# Fitting a minibinder to a DUF488 protein

A phenylalanine sits on a loop of a DUF488 family protein from a Candidatus Bathyarchaeota archaeon, amid glycines and charged side chains. That patch is our target site, and the starting binder is a 63-residue design with four helices.

Target sequence: MVNIQTLGYGGKKSAEFFQELKAIDPDIIIDVRENPDKAFLGCYTRPKLSEKLGEIYTWIPELGNKSRKMPPTLIDEEEGIRKLLELAKDKERFVLLCSEKLEERCHRSYVKARFLESLNDPGLDK

Starting binder: GEEEEEVEAQLEELEEEPESNIEFYRRLFRELRSVEEVREYFESEEDARMFLLVMRRYARRNQ

This is the structural model for those sequences.
Amino acid sequence: MVNIQTLGYGGKKSAEFFQELKAIDPDIIIDVRENPDKAFLGCYTRPKLSEKLGEIYTWIPELGNKSRKMPPTLIDEEEGIRKLLELAKDKERFVLLCSEKLEERCHRSYVKARFLESLNDPGLDK
Amino acid sequence: GEEEEEVEAQLEELEEEPESNIEFYRRLFRELRSVEEVREYFESEEDARMFLLVMRRYARRNQ
Repeated sequence: MVNIQTLGYGGKKSAEFFQELKAIDPDIIIDVRENPDKAFLGCYTRPKLSEKLGEIYTWIPELGNKSRKMPPTLIDEEEGIRKLLELAKDKERFVLLCSEKLEERCHRSYVKARFLESLNDPGLDK
Repeated sequence: GEEEEEVEAQLEELEEEPESNIEFYRRLFRELRSVEEVREYFESEEDARMFLLVMRRYARRNQ
């Protein structure tokens, strides 16, 4: 059964963020940021996260928030969700990664909801 | 309060950055002062806002 959690790095030390991430023990970490190379602290840029986290880290640019605010408008929601469903064929423990401290102020909560809906919708499970 | 704790945590992270990154941030902060002005240089409004708060603290600390 797919388990989906979200985690933002805002408002905490990097060691705390990575400890929380390790405690979740995800099978896969999905970066849903529009422009991860522009993260404020360099340790959160895509190259640095890829180096630190290895193969379980991936970026899905289609899940980025084009509107840059709430409510979100994703770059390509249909394709982003399709990629998540494909990964869910052999991954169970997902973390959706973004910058915001609070989940409800970040588009990652919208992505999580859409992903869960798609997992339970027969038309989208193909 | 919570904002001060968040800024202090991020300031500690900033001080571990490579000098080239710190110098870039210092130049940016010298020229731009608002979220709207710096927004395009950062991934999110949250990053931009935190950048300004952290750099204000950094500048006072390193006078």

Every structure and outcome here comes from computation, with nothing measured at the bench. Each mutant is built from and compared with the baseline, the best design so far.

## E13D/F42M

Problem: Binder E13 touches target K13 and L41 and hydrogen-bonds to S14, while binder F42 rests against target F40. Suppose we introduce E13D/F42M. What happens to binding?

Solution: It is predicted to improve greatly, and this mutant becomes the baseline. Both new residues keep the old contacts, while binder E17 and Y25 gain hydrogen bonds to the backbone of target C43 and G42, respectively. The binder may settle better against that loop, though neither mutation can be credited alone.

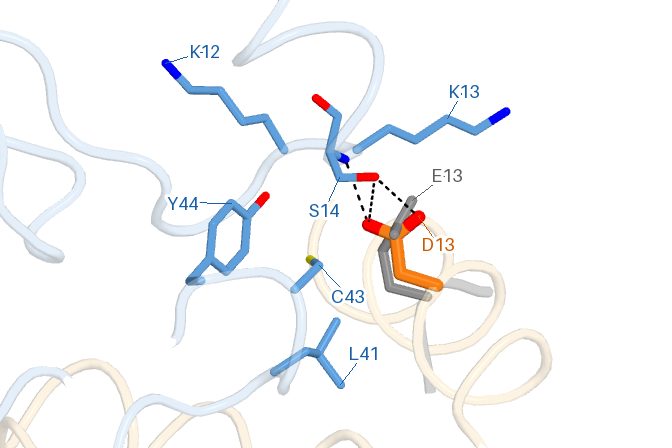
E13D near target K13, S14 and L41, with the old side chain gray, the new one orange and target residues blue. Dashes in these pictures mark polar contacts in a single prediction; the text counts only contacts that most of the models share.

## E6A/Y41I/E43R/M50I

Problem: Binder E6 forms a salt bridge with target K101, and binder E43 lies along target R33, E34, N35 and K38. Binder Y41 grazes target K38, and binder M50 meets target F40. What's the call on E6A/Y41I/E43R/M50I: keep, cut or indifferent?

Solution: Cut; predicted binding worsens sharply. The bridge to target K101 disappears. Binder R43 pairs with target E34 but gives up backbone hydrogen bonds and brings positive charge near target R68. Removing acids beside basic residues probably hurts.

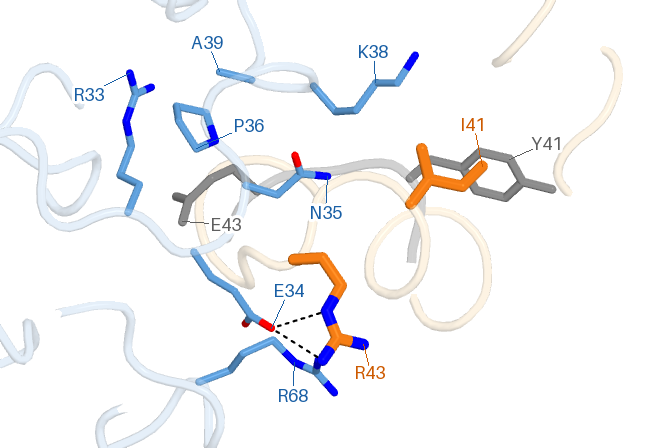
E43R and Y41I with target E34, N35, K38 and R68.

## R39Q/F51V

Problem: Binder R39 sits against the similarly charged target R68, and binder F51 contacts target F40. Would you expect R39Q/F51V to help the binder engage?

Solution: No, it is predicted to hinder engagement badly. The charge conflict goes, but so do hydrogen bonds to target K38, G42 and C43. Valine still reaches target F40, yet may cover the ring less well than phenylalanine.

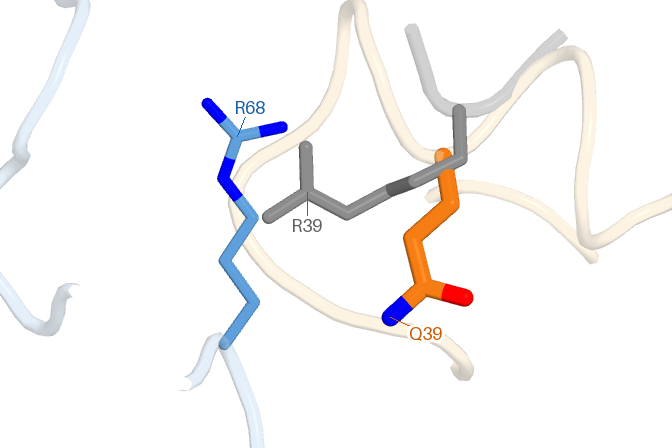
R39Q beside target R68.

## E12P/D47E

Problem: Binder E12 pairs with target K13, while binder D47 hydrogen-bonds to target Y9 and the F40 backbone. Hypothetically, would E12P/D47E make binding worse or better?

Solution: Much worse, by prediction. The mutant cannot be placed reliably on the target, so there are no contacts to interpret. Proline is a plausible culprit, since it lacks the backbone NH that helps hold a helix together.

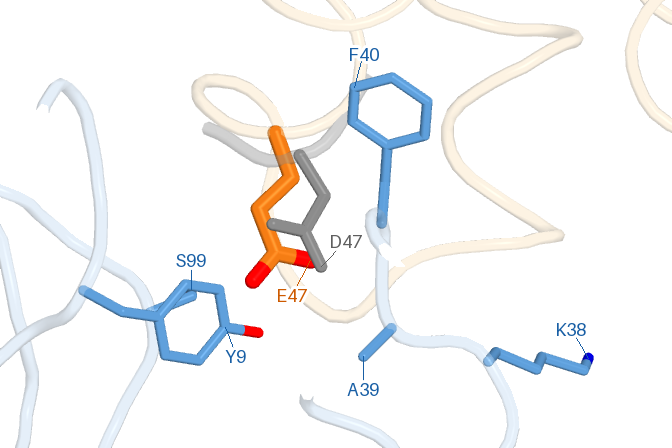
D47E, laid onto the baseline's pose, near target Y9 and F40.

## D13E/E17R/E43N/D47I

Problem: The binder's acids D13, E17, E43 and D47 all hydrogen-bond to target backbone, including at S14, G42, E34 and F40, respectively. Relative to the baseline, should D13E/E17R/E43N/D47I raise or lower binding?

Solution: Lower it steeply, the prediction says. The binder shifts, those bonds are lost, and its I47 settles against target Y9, G10, F40 and L41. Greasy contact apparently cannot replace the polar network that positions the binder.

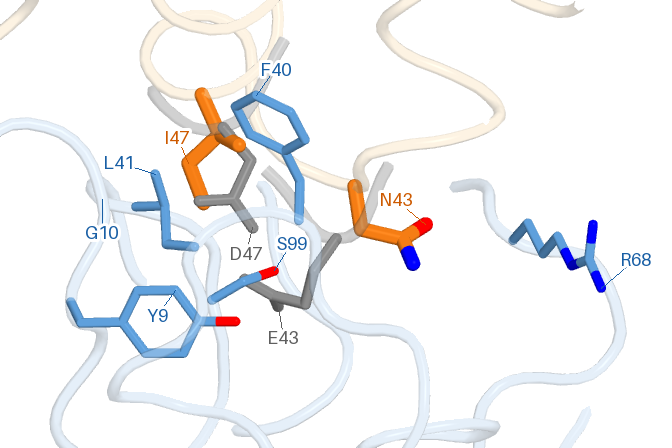
E43N and D47I near target Y9, F40 and S99, with the old binder laid onto the new pose.

## Q10L/D13E/Y25K/D47E

Problem: Binder Q10 only skims the site, while binder Y25 leans on target F40 and bonds to the G42 backbone. Binder D13 and D47 hold target S14 and Y9. Suppose we make Q10L/D13E/Y25K/D47E. How does binding respond?

Solution: It is expected to weaken considerably. Both glutamates preserve the aspartates' hydrogen bonds, and binder L10 meets target F40 and L41. Binder K25 still touches target F40 and bonds to its backbone, but losing the tyrosine ring may be the main cost.

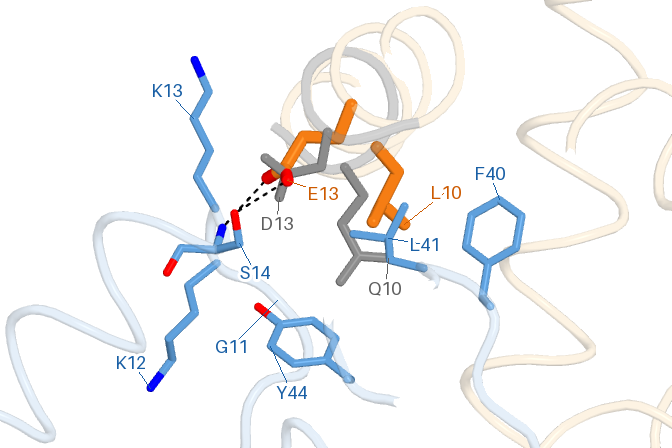
D13E and Q10L with target S14, F40 and L41.

## M42Y/S44T

Problem: In the binder loop between helices 3 and 4, M42 touches target F40 and S44 hydrogen-bonds to target S99. Your call on M42Y/S44T: keep, cut or indifferent?

Solution: Cut; modelled binding worsens. The binder adopts a different pose, with its Y42 against target L41 and C43 and its T44 lacking a steady partner. The bulkier pair may not fit the original arrangement.

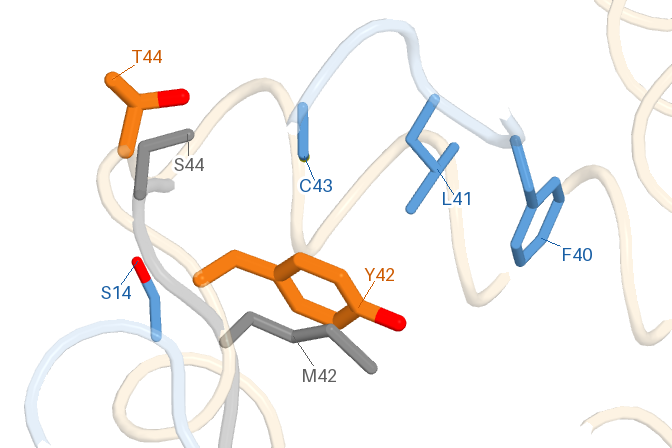
M42Y and S44T with target F40, L41 and C43, the old binder laid onto the new pose.

## Q10L/E40R

Problem: Binder Q10 makes only glancing contact. Binder E40 forms a salt bridge with target R68 and bonds through its backbone to target K38. Would you expect Q10L/E40R to help?

Solution: No, it is expected to hinder engagement. The leucine remains marginal, and the arginine keeps the backbone bond but loses the bridge. Another positive charge near target R68 is the likely problem.

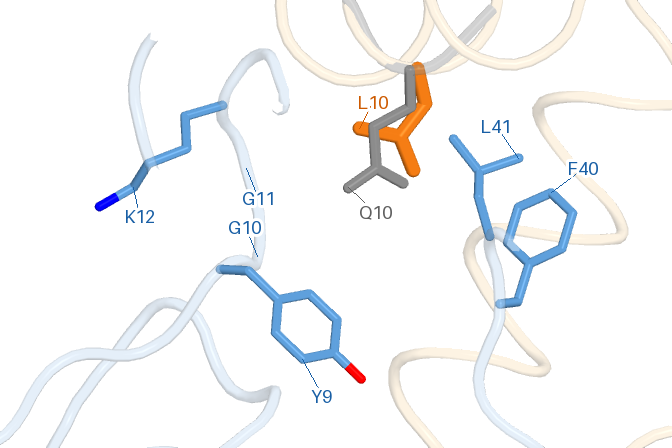
Q10L near target K12, F40 and L41.

## D13Q/S44A

Problem: Binder D13 hydrogen-bonds to both the side chain and backbone of target S14, and binder S44 bonds to target S99. Would D13Q/S44A make a worse binder or a better one?

Solution: A far worse one in the model, with no dependable pose to explain why. Glutamine lacks the charge and alanine the hydroxyl, so separate polar footholds may weaken together.

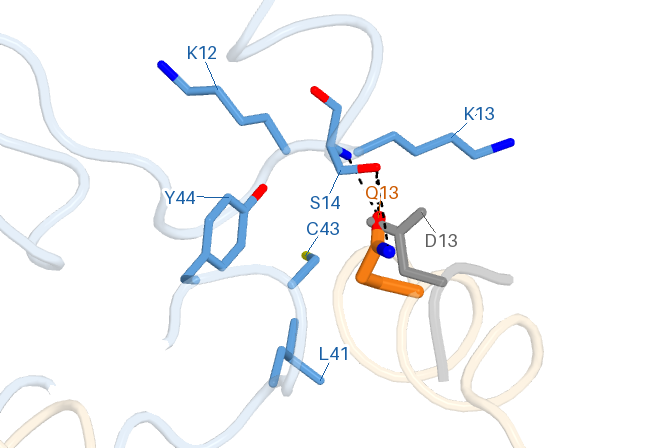
D13Q with target K13, S14 and L41.

## E6F/E40A

Problem: Binder E6 and E40 form salt bridges with target K101 and R68, respectively. Against the baseline, should E6F/E40A raise or lower binding?

Solution: Lower it, and the predicted drop is large. The new ring still touches target G11 and K101, and the alanine keeps the backbone bond to target K38. Both bridges vanish, however, suggesting that charge matters here beyond simple contact.

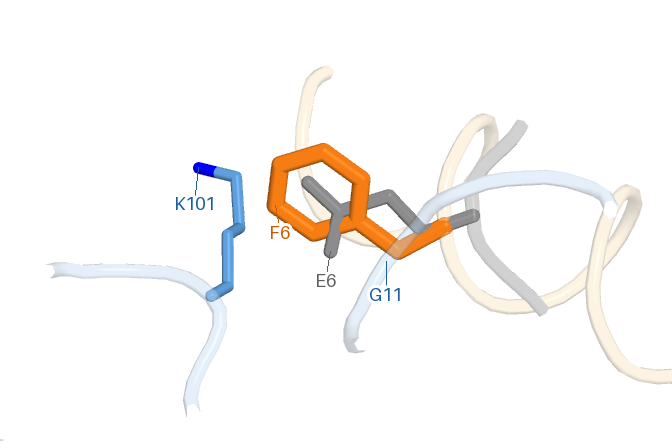
E6F beside target G11 and K101.

## Q10L/D47E

Problem: Binder Q10 brushes target L41 and its surroundings, while binder D47 bonds to target Y9 and the F40 backbone. Suppose we introduce Q10L/D47E. What happens?

Solution: Predicted binding changes little, so the baseline stays. Binder E47 keeps those bonds and adds packing with target Y9 and A39, while binder L10 rests on target L41. Lost contacts with target K12 and K38 may offset these gains.

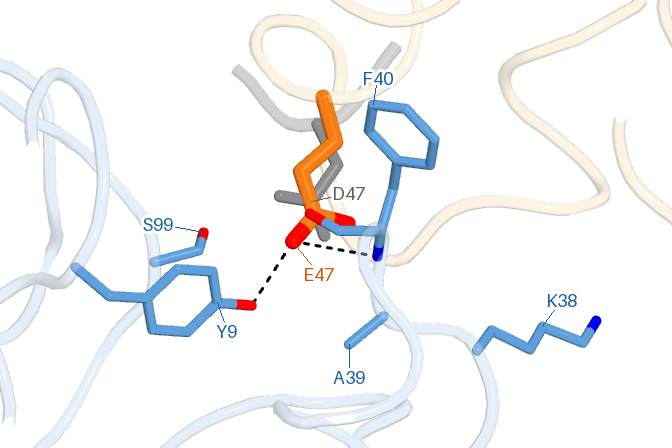
D47E among target Y9, A39 and F40.

## E6A/Q10L/E37S/M42F

Problem: Binder E6 pairs with target K101, and binder M42 meets target F40. The binder's Q10 hardly touches the target, and its E37 has no steady partner. Is E6A/Q10L/E37S/M42F a keep, a cut or indifferent?

Solution: A cut; computed binding falls sharply. Binder F42 still contacts target F40, but the bridge to target K101 goes, as do hydrogen bonds from binder E17 and Y25 to target C43 and G42. Losing the acid at position 6 is a recurring suspect, though never tested alone.

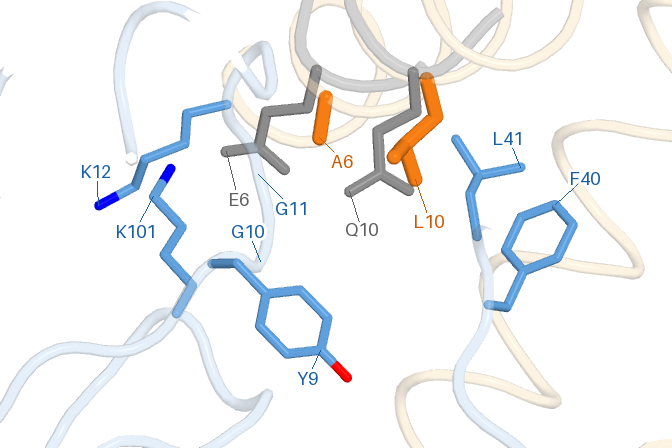
Q10L and E6A with target G11, F40, L41 and K101.

## D47V/F51W

Problem: On binder helix 4, D47 and F51 both touch target F40, and the aspartate bonds to its backbone and to target Y9. Would you expect D47V/F51W to aid engagement?

Solution: No, the model has it hindering engagement severely. Tryptophan maintains contact with target F40, but valine's side chain cannot hydrogen-bond and merely grazes target S99 and E100. The missing acid probably hurts, and the larger ring may too.

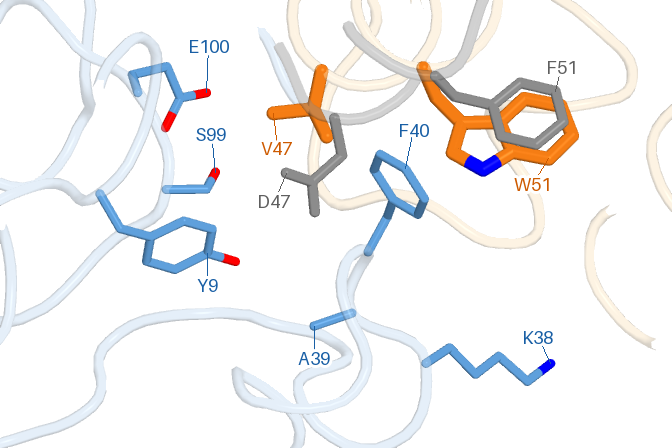
D47V and F51W near target Y9, F40, S99 and E100.

## Q10L/E16R/Y25F/E40D

Problem: Binder Y25 engages target F40 and G42, and binder E40 engages target K38 and R68. Binder Q10 and E16 make little or no contact. Hypothetically, is binding worse or better with Q10L/E16R/Y25F/E40D?

Solution: Much worse, as computed, and no trustworthy pose emerges to show why. Losing the tyrosine hydroxyl or reversing a charge on binder helix 1 could contribute.

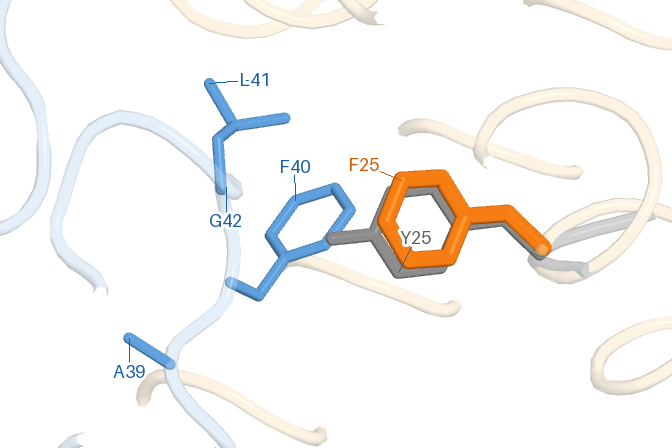
Y25F, laid onto the baseline's pose, near target F40 and G42.

## N21R/D47E

Problem: Binder N21, on helix 2, just reaches target G42, while binder D47 bonds to target Y9 and F40. Relative to the baseline, should N21R/D47E raise or lower binding?

Solution: Raise it greatly, by prediction, and both mutations enter the baseline. Binder R21 lies against target G42, and binder E47 keeps the aspartate's bonds while adding packing with target Y9. Binder Y25 and E46 gain bonds to the backbone of target F40 and K101. Since Q10L/D47E is roughly neutral, arginine's longer reach, alone or with the glutamate, is a plausible explanation.

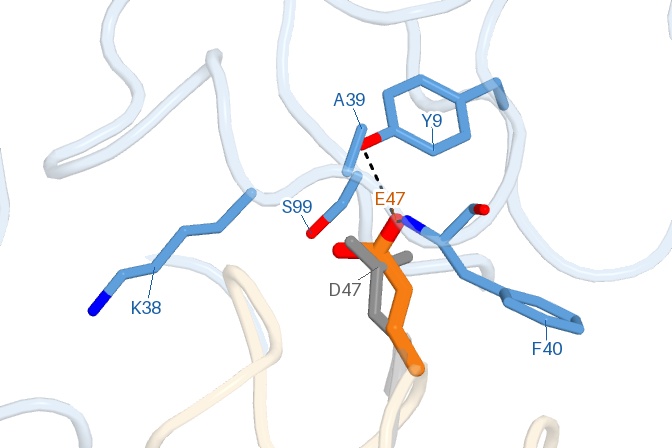
D47E with target Y9, F40 and S99.

## D13E/E40D/M42F/E45D

Problem: Binder D13 holds target S14, binder E40 pairs with target R68, and binder M42 touches target F40. Binder E45 has no steady contact. Suppose we introduce D13E/E40D/M42F/E45D. What happens to binding?

Solution: It is predicted to improve, and this mutant becomes the baseline. Binder E13 and F42 retain their predecessors' contacts. The salt bridge with target R68 passes from binder position 40 to D45, and the backbones of binder R39 and F42 also bond to that arginine. This fuller grip may outweigh a lost bridge to target K13, though no mutation is isolated.

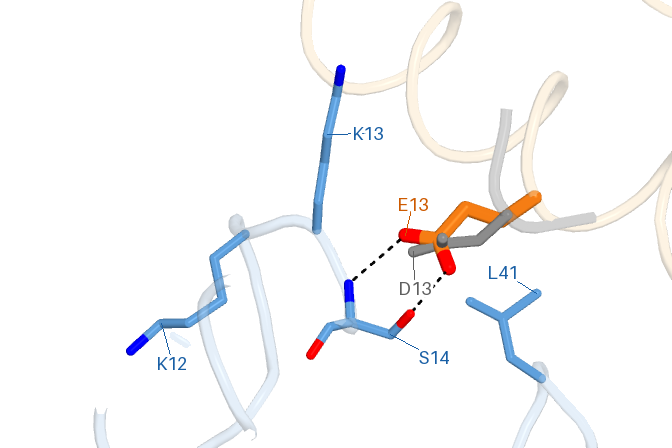
D13E beside target K13, S14 and L41.

## F42R/E43L/S44G/E46L

Problem: Binder F42 and E43 together engage target R33, N35, K38, F40 and R68. Binder S44 skims target S99, and binder E46 meets target E100 and K101. Give me a call on F42R/E43L/S44G/E46L: keep, cut or indifferent?

Solution: Cut; predicted binding is far worse. Binder R42 leaves target F40 to pair with target E34, close to the positive target R68. Binder L46 finds target F40, but binder L43 and G44 make only faint contact. Dismantling the loop's polar network is the likely cost.

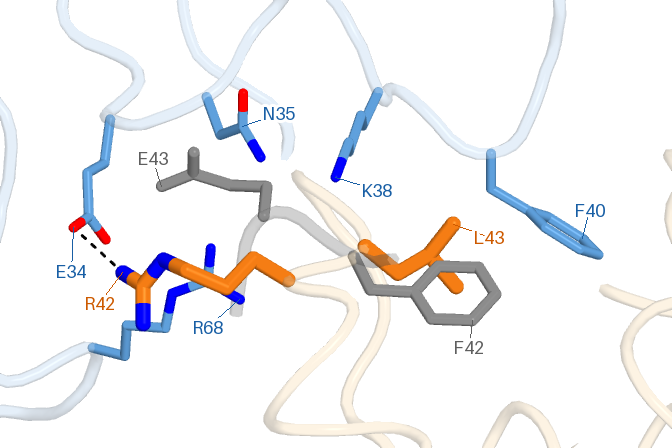
E43L and F42R near target E34, K38, F40 and R68, with the old binder laid onto the new pose.

## What this target wants

The best design is the D13E/E40D/M42F/E45D mutant, which has a confidently modelled interface and is predicted to bind far better than the start. Positions 13 and 42 return to their original residues, leaving a net change of N21R/E40D/E45D/D47E.

Final binder: GEEEEEVEAQLEELEEEPESRIEFYRRLFRELRSVEEVRDYFESDEEARMFLLVMRRYARRNQ

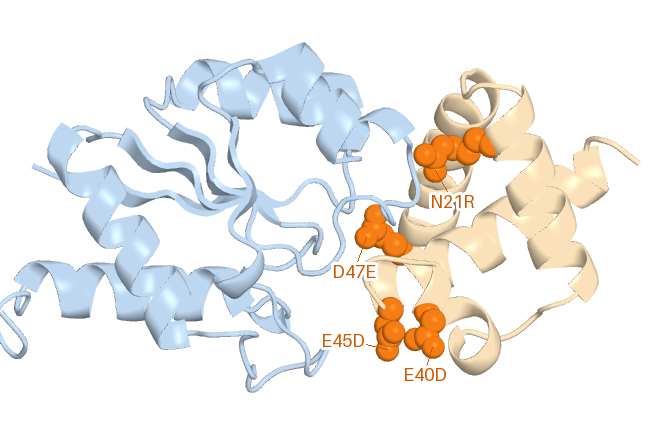
The final complex, with the target pale blue, the binder pale orange and side chains that differ from the start as orange spheres.

The predictions favor an aromatic and hydrophobic cradle for target F40, built from binder Y25, M50, F51, V54 and phenylalanine or methionine at 42. Around it, they favor acids that hydrogen-bond to the target's backbone and hydroxyls. Aspartate or glutamate at binder 13 serves target S14, and either at binder 47 serves target Y9 and F40, with glutamate in the best designs. Binder E17 and R21 meet target G42, and binder E43 lines the target loop from R33 to K38.

They also favor matching the target's positive charges, with binder E6 facing target K101 and an acid at binder 40 or 45 facing target R68. Because mutations come in groups, the warnings are inferences: avoid adding arginines near target R68, trading anchoring acids for hydrophobic or neutral residues, stripping rings from the cradle, or putting proline in helix 1.